# An antibody against the terminal helix of insect profilin

## The target and its site

Profilin is a small actin-binding protein, and this one comes from the Endopterygota, the insects with complete metamorphosis. The site is its C-terminal helix, the short tail beyond it and the neighbouring N-terminal segment. All structures and binding effects described here are computational predictions, not measurements.

Target sequence: MTVFFLLQVSKEELAKLVQGFEKQDILTSSGVTLAGNRYIYLSGTDRVIRAKLGKVGVHCMKTTQAVVVSLYEDPIQPQQAASVVEKLGDYLITCGY

Starting antibody Fv: VH: QVQLQESGPGLVAPSQSLSITCTVSGFSLTSYVVNWVRQPPGKGLEWLGMILRDGKTGYNSALKSRLSISKDNSKSQVFLKMNSLHTDDTARYYCARLNLLYLDYWGQGTTLTVSS VL: DIVLTQSPASLSASVGETVTITCRASGNLYLPVAWYQQKQGKSPQLLVYSTSSLADGVPSRFSGSGSGTQYSLKINSLQPEDFGSYYCQHHDPYSVTFGGGTKLEIK

Structure prediction before any mutation:
Amino acid sequence: MTVFFLLQVSKEELAKLVQGFEKQDILTSSGVTLAGNRYIYLSGTDRVIRAKLGKVGVHCMKTTQAVVVSLYEDPIQPQQAASVVEKLGDYLITCGY
Amino acid sequence: QVQLQESGPGLVAPSQSLSITCTVSGFSLTSYVVNWVRQPPGKGLEWLGMILRDGKTGYNSALKSRLSISKDNSKSQVFLKMNSLHTDDTARYYCARLNLLYLDYWGQGTTLTVSS
Amino acid sequence: DIVLTQSPASLSASVGETVTITCRASGNLYLPVAWYQQKQGKSPQLLVYSTSSLADGVPSRFSGSGSGTQYSLKINSLQPEDFGSYYCQHHDPYSVTFGGGTKLEIK
């Protein structure tokens, strides 16, 4: 499992991802693009975005000042990735990040 | 300018308790997490614990039965208490500010000697 | 619990040499690593954060790298002011771990 801070994505990719937490239509029509790879949008809330491309899943969580992004694949299940990412995201919020 | 300063008793007998105070300036304890780290003479750094902005704590699992960290936000003070001291607890004790996931500012440390 | 093993534990090198210090984790790390420098008699200071980013005022002869279980700090063209101890650090929620340290001495 890989967890990234958003320093690894382009300014345009970050802007669309951040907008997608509030307005999901952006992501359902254009997908979730991270480091040049376009992932198919699966679901989301105001704080969480899920997507996939082939066997690679994506779990994103927005914090106060950051977005936590995880890429995962078998044998990692989507719920395991969600647990790790969201536990980290909640911790960062508690730290003021 | 960000500053942290530790103050403590210097010398304590075995089986007694330690209390060390970290006084901070240049930032608010409601905005930053503070960590405690110790260093025995000639040895490496050992993380002791942290206190988060909301008062939640985390502790080194090997030491947590003897440690307690608390703070007073209005006085800009963080407190470290350690019970049941033994000579192996002799070390320099530091407080340090957490920023992002890293300890960006450290106090000068205060030395504790545990000796009969 | 994750254990960070640094190697070498001590190292002697001459001014102008390039040295590499390693930090091995007992399991894959999901968050970036930091490095601290501690000069004799002083408090530790943040040297590298986010695995490869230099803290303010740190000379470009320092570089950090790594992923997974293997992380490295490299010092090009060693200077007299670089001797001291170096520690890697990992952060998990509510938990911080330091490596055992590397003492760098100048020949």
């Amino acid at each position: 499992m890989t967890v990234f801070f958003l320093l690894q994505v382009s300014k345009e990719e970050l802007a669309k991802l951040v907008q997608g937490f509030e307005k999901q239509d952006i992501l359902t029509s254009s997908g979730v693009t991270l480091a040049g790879n376009r992932y198919i949008y699966l679901s989301g809330t105001d704080r969480v975005i899920r997507a996939k491309l082939g066997k690679v899943g994506v779990h994103c969580m927005k914090t106060t000042q950051a977005v936590v992004v995880s890429l995962y694949e078998d044998p990692i299940q989507p719920q395991q990735a969600a647990s790790v990412v969201e536990k980290l995201g909640d911790y960062l919020i508690t730290c003021g990040y | 300018q960000v500053q942290l300063q530790e103050s403590g008793p210097g010398l304590v007998a075995p089986s007694q308790s330690l209390s060390i105070t970290c006084t901070v300036s240049g930032f608010s304890l409601t905005s930053y997490v503070v960590n405690w780290v110790r260093q025995p003479p000639g040895k490496g750094l050992e993380w002791l614990g942290m206190i988060l902005r909301d008062g939640k704590t985390g502790y080194n699992s090997a030491l947590k039965s003897r440690l307690s960290i608390s703070k007073d936000n209005s006085k800009s003070q963080v407190f470290l208490k350690m019970n049941s001291l033994h000579t192996d607890d002799t070390a320099r004790y530091y407080c340090a500010r957490l920023n992002l996931l890293y300890l960006d500012y450290w106090g000068q440390g205060t030395t504790l000697t545990v000796s009969s | 619990d994750i254990v960070l093993t640094q190697s070498p534990a001590s190292l002697s090198a001459s001014v102008g040499e390039t040295v590499t210090i390693t930090c091995r984790a007992s399991g894959n790390l999901y968050l970036p690593v930091a490095w601290y420098q501690q000069k004799q008699g002083k408090s530790p200071q943040l040297l590298v954060y986010s695995t490869s980013s230099l803290a303010d005022g740190v000379p470009s002869r320092f570089s950090g790298s790594g992923s997974g279980t293997q992380y490295s700090l490299k010092i090009n063209s060693l200077q007299p002011e670089d001797f001291g101890s170096y520690y890697c650090q990992h952060h998990d929620p509510y938990s911080v771990t330091f490596g055992g340290g590397t003492k760098l001495e100048i020949k």

HC and LC mark residues of the antibody's heavy and light variable domains, numbered sequentially along each chain. Residues without a prefix belong to profilin.

At the start, LC H91, LC P93 and LC Y94 gather around Y91 on the helix, and LC L31 meets L88. HC V33, HC L52 and HC R53 cover the helix end at C95, while HC L100 lies against Y97 in the tail. HC L101, LC P32 and LC Y30 reach the N-terminal segment. Each variant is made from, and compared with, the best design so far, called the working design.

## The loops surrounding the helix

The first variant, HC R53F with HC L101R, is predicted to be strongly deleterious. HC R53 hydrogen-bonds to the backbone of I93 and T94, which a phenyl ring cannot do, and the other substitution puts a charge where leucine touches F5. Either could explain why the variant cannot be placed reliably on the target.

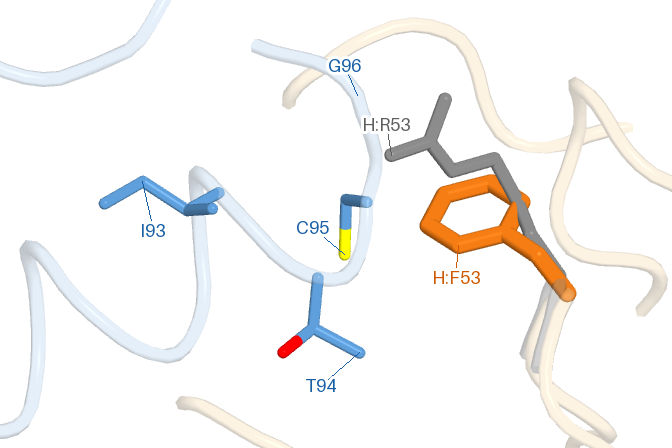
HC R53F near I93, T94, C95 and G96, overlaid on the earlier pose, with the old side chain gray, the new one orange and target residues blue. Each close-up shows one of several predicted models, with close polar atoms joined by dashes; a bond that most other predictions lack is treated as absent in the text.

LC Y30I with LC P93D brings a large predicted loss and an uncertain binding mode. The tyrosine lies against M1 and V3, and the proline against Y91. Aspartate may suit that aromatic neighbour poorly, though the two effects cannot be separated.

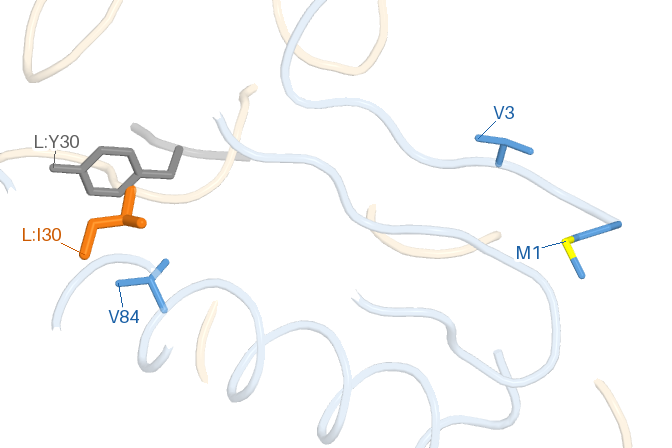
LC Y30I near M1, V3 and V84.

Combining HC R53D with LC L31F is predicted to be highly deleterious. No dependable complex emerges to show how phenylalanine would replace leucine against L88. Aspartate, however, is short and cannot donate arginine's hydrogen bonds to the helix-end carbonyls, making it a plausible cause.

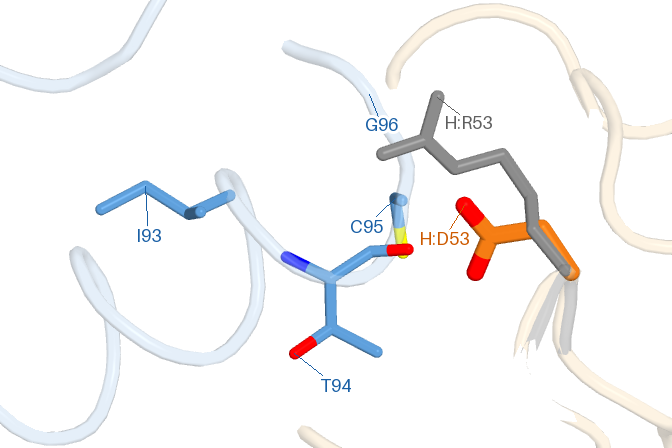
HC R53D near I93, T94, C95 and G96, overlaid on the earlier pose.

HC D54K with LC Y30F is predicted to be neutral. HC D54 only grazes T94, and the lysine finds no lasting partner. LC F30 gives up the contacts with M1 and V3, suggesting that they contribute little. The working design stays unchanged.

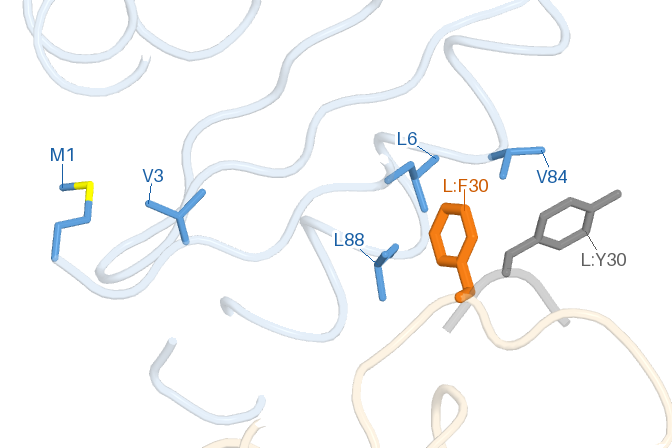
LC Y30F near M1, V3, L6, V84 and L88.

For HC L101H with LC P32T, the predicted loss is large, and the pose becomes unreliable. Both original residues touch F5 and both replacements are more polar, so this ring may need a nonpolar cover.

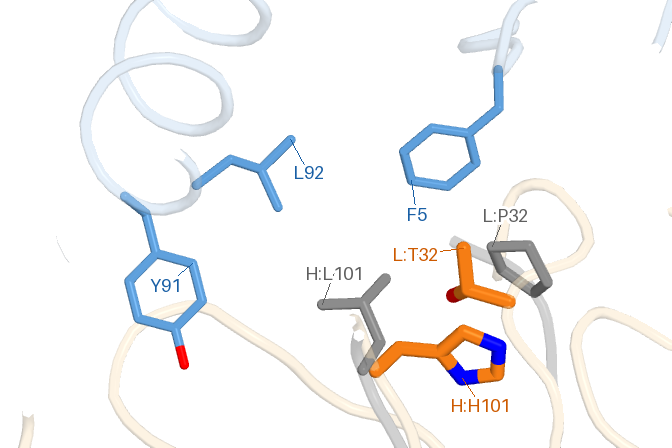
HC L101H and LC P32T near F5, Y91 and L92, overlaid on the earlier pose.

LC Y30F paired with LC Y94D is predicted to be severely deleterious, leaving no trustworthy model of the complex. Since LC Y30F was tolerated earlier, suspicion falls on LC Y94D, which replaces a ring resting against Y91 with a small charged group.

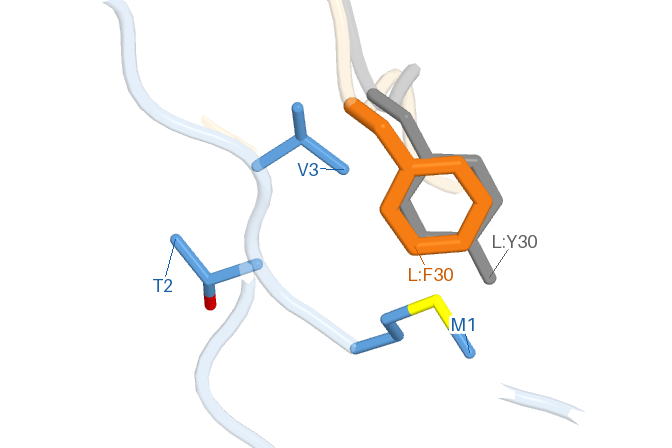
LC Y30F near M1, T2 and V3, overlaid on the earlier pose.

HC L101I with LC P93G gives a steep predicted loss and an unresolved binding mode. Isoleucine changes the shape presented to F5, while glycine removes the proline's contact surface for Y91 and may loosen the loop.

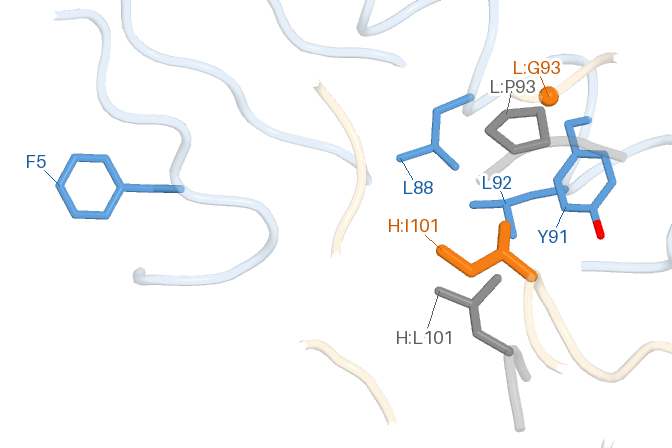
LC P93G and HC L101I near F5, L88, Y91 and L92.

The variant carrying LC L31D and LC H91L is predicted to be strongly deleterious and has no credible pose. It places a charge beside hydrophobic L88 and removes the histidine that hydrogen-bonds to Y91, either of which could be costly.

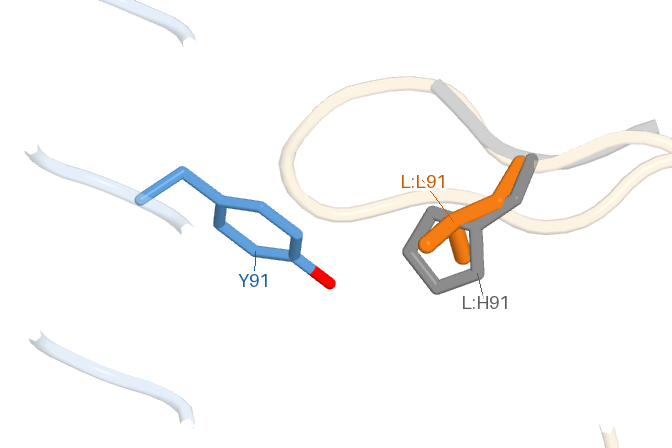
LC H91L beside Y91, overlaid on the earlier pose.

LC P32L with LC Y94P yields a clear predicted loss. The leucine still touches F5, but the proline lets go of Y91 and the antibody shifts. HC Y32 now reaches Y97, HC M50 reaches Y91 and HC L100 reaches A66. These apparently fail to offset the other contacts lost: HC L52 with T94, HC L101 with F5 and LC Y30 with M1.

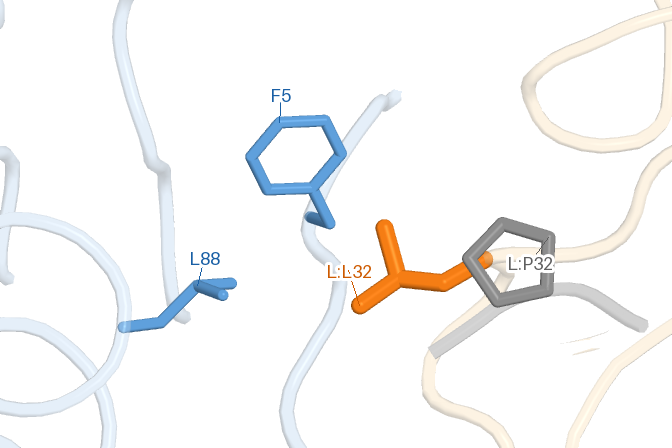
LC P32L near F5 and L88.

With LC H91M and LC P93V, the predicted loss is large and the placement again uncertain. Both positions border Y91. The replacements are hydrophobic but lack histidine's polar ring and proline's rigidity, hinting that hydrophobicity alone is not enough here.

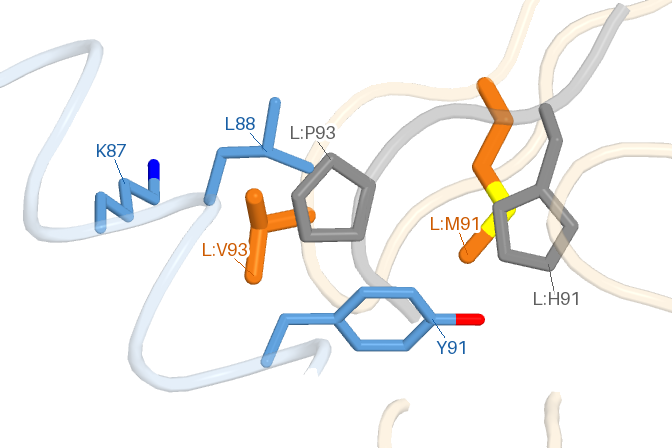
LC P93V and LC H91M near K87, L88 and Y91.

## The tail and the adjoining hydrophobic patch

HC L52I with HC L100F is predicted to be beneficial. The isoleucine keeps T94 and C95 but loses Y91. Where HC L100 touched only Y97, phenylalanine also reaches F5 and L92, and its backbone hydrogen-bonds to Y97. The larger ring plausibly covers more nonpolar surface, although neither substitution is tested alone. Both enter the working design.

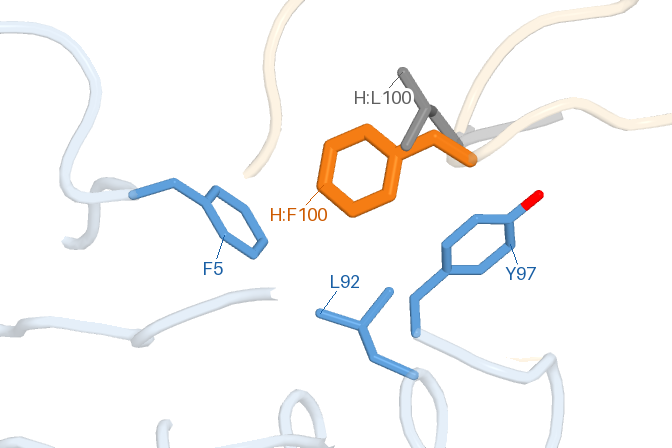
HC L100F near F5, L92 and Y97.

HC L98E with LC L31F produces a predicted gain. HC L98 only brushes Y91 and Y97, whereas glutamate rests against Y97 and hydrogen-bonds to it. LC F31 keeps L88 and trades F5 for F4 and L92. The pose shifts, moving HC F100 from L92 to Q65 and A66 and bringing HC L101 onto L92. HC R53 leaves G96, and HC N99 loses a hydrogen bond to Y97.

The gain may reflect both a polar partner for Y97 and broader hydrophobic cover. It also points to HC R53D as the likelier culprit when LC L31F first appeared. Both new substitutions are carried forward.

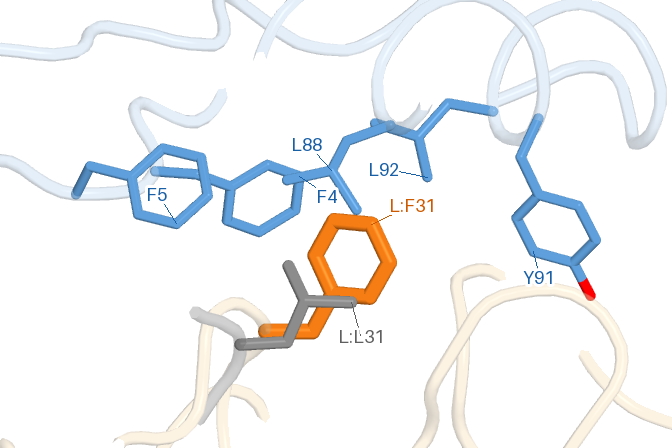
LC L31F near F4, F5, L88, Y91 and L92.

HC R53V with HC F100W is predicted to be highly deleterious, with no well-defined complex. Valine cannot reproduce arginine's hydrogen bond to the T94 backbone, and tryptophan may be too bulky beside Q65, A66 and Y97.

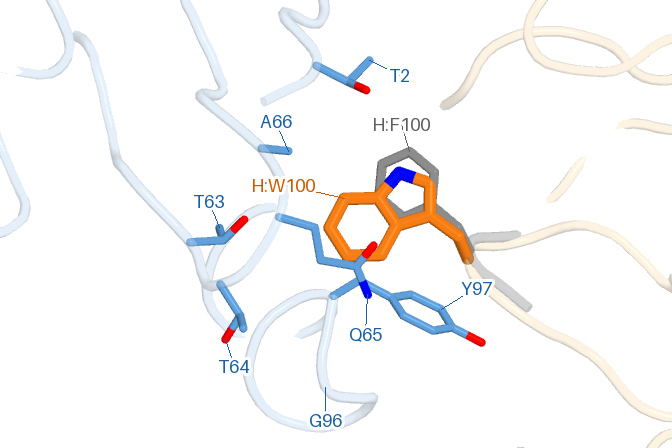
HC F100W near Q65, A66, G96 and Y97, overlaid on the earlier pose.

## The helix flank and the interface rim

LC S50K with LC Y94F is predicted to be neutral and is not adopted. Neither serine nor lysine engages the target. LC F94 keeps the tyrosine's contact with Y91 and the hydrogen bond from its own backbone, so the hydroxyl appears dispensable.

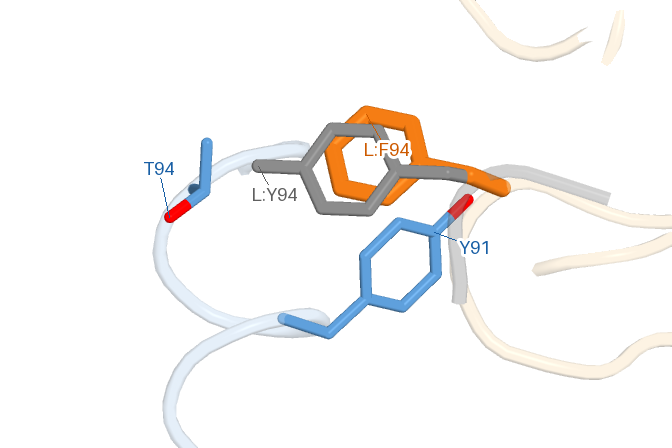
LC Y94F near Y91 and T94.

LC D92Q with LC Y94F makes no appreciable predicted difference. Glutamine, like aspartate, only skims Y91, and LC F94 preserves the existing interactions. LC Y30 picks up V3 and V84, and LC F31 picks up F5, while HC I52 loses C95. The working design stands.

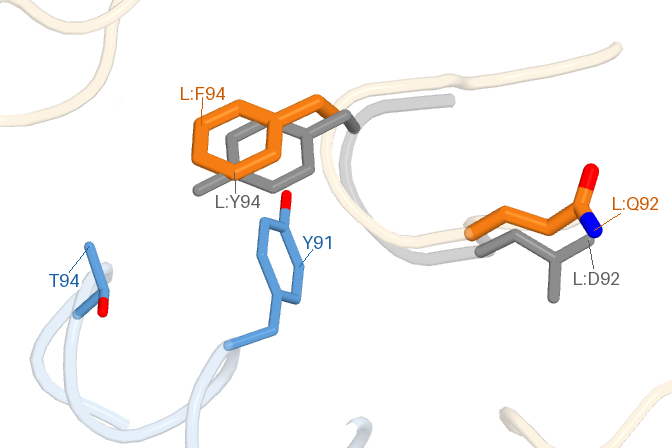
LC Y94F and LC D92Q near Y91 and T94.

The prediction for LC S53T with LC Y94F is neutral, so neither is kept. LC position 53 stays out of steady contact. LC F94 lacks the backbone hydrogen bond here but still lies against Y91, suggesting that the ring matters more.

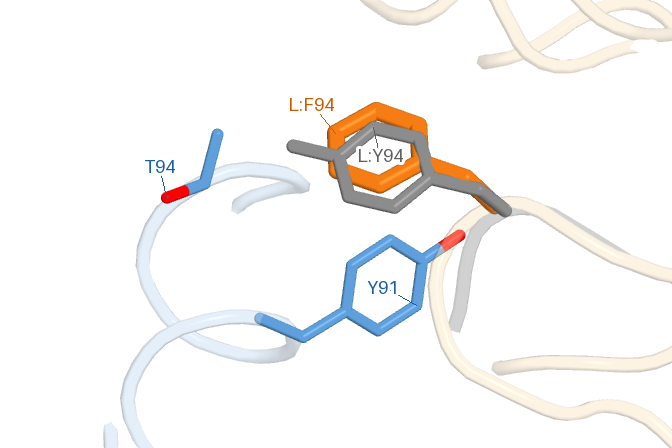
LC Y94F beside Y91 and T94.

LC Y30F with LC Y94F leaves predicted binding essentially level, and the working design is retained. The rings keep their contacts with L88 and Y91 respectively, and the backbone hydrogen bond persists. Neither hydroxyl seems necessary.

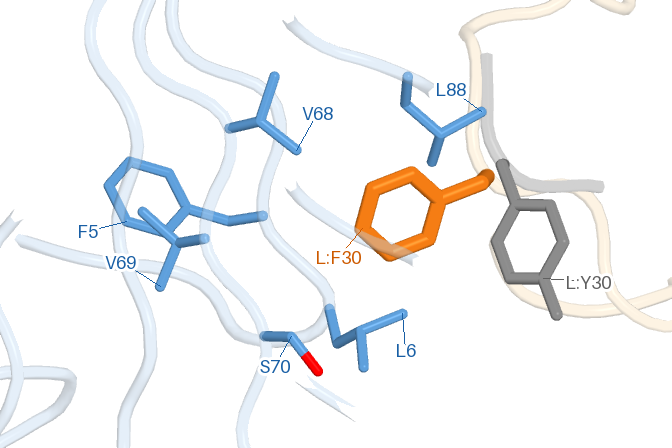
LC Y30F near F5, L6, V68 and L88.

HC V33I with LC Y30G is predicted to be deleterious. Isoleucine adds Y97 to the valine's contact with C95, but glycine hardly reaches L88. New interactions link HC R53 to G96, the HC F100 backbone to Y97 and LC F31 to Y91. Meanwhile HC I52 leaves C95, HC E98 no longer rests against Y97, and LC Y94 loses its backbone hydrogen bond. Uncovering L88 or crowding the tail could each account for the loss.

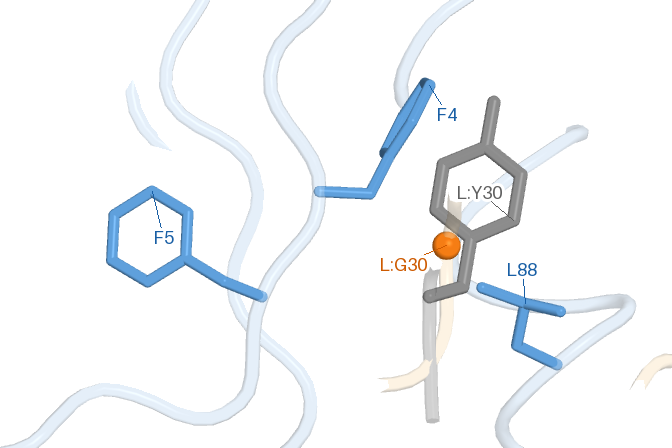
LC Y30G near F4, F5 and L88.

## What this surface asks of a binder

The best design overall carries HC L52I, HC L98E, HC L100F and LC L31F. Its predicted gain over the start is large, and its interface is modelled with moderate confidence.

Final antibody Fv: VH: QVQLQESGPGLVAPSQSLSITCTVSGFSLTSYVVNWVRQPPGKGLEWLGMIIRDGKTGYNSALKSRLSISKDNSKSQVFLKMNSLHTDDTARYYCARENFLYLDYWGQGTTLTVSS VL: DIVLTQSPASLSASVGETVTITCRASGNLYFPVAWYQQKQGKSPQLLVYSTSSLADGVPSRFSGSGSGTQYSLKINSLQPEDFGSYYCQHHDPYSVTFGGGTKLEIK

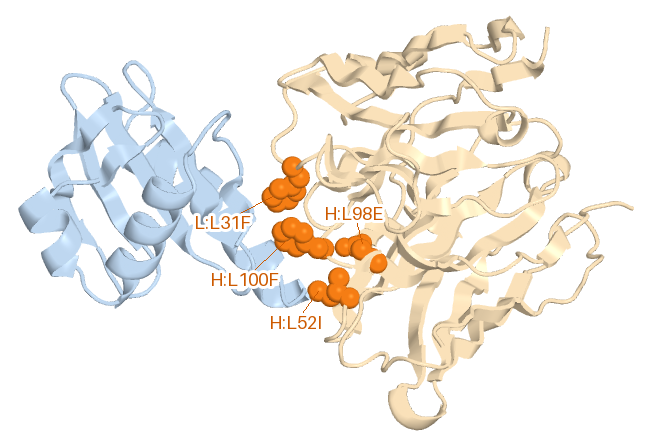
The whole final complex, with profilin pale blue, the antibody pale orange and side chains that differ from the start as orange spheres.

The predictions favor rings around the exposed face of the helix. Y91 is held by LC H91, LC P93 and either tyrosine or phenylalanine at LC 94. The patch formed by F4, L88 and L92 suits nonpolar cover from LC F31, helped by an aromatic residue at LC 30 and leucine at HC 101.

At the helix end, they favor aliphatic side chains at HC 33 and HC 52 against C95, with HC R53 bonding to the T94 backbone. Y97 is best served by a mixed environment, with a hydrogen bond from HC E98 and a ring from HC F100 that also reaches Q65 and A66. The tested changes at HC 54, LC 50, LC 53 and LC 92 appear to matter little.

Because substitutions come in pairs, individual blame remains an inference. With that caveat, the predictions argue against replacing HC R53 or HC L101, enlarging HC F100 to tryptophan, stripping the rings from around Y91 or L88, and placing charges against those two residues.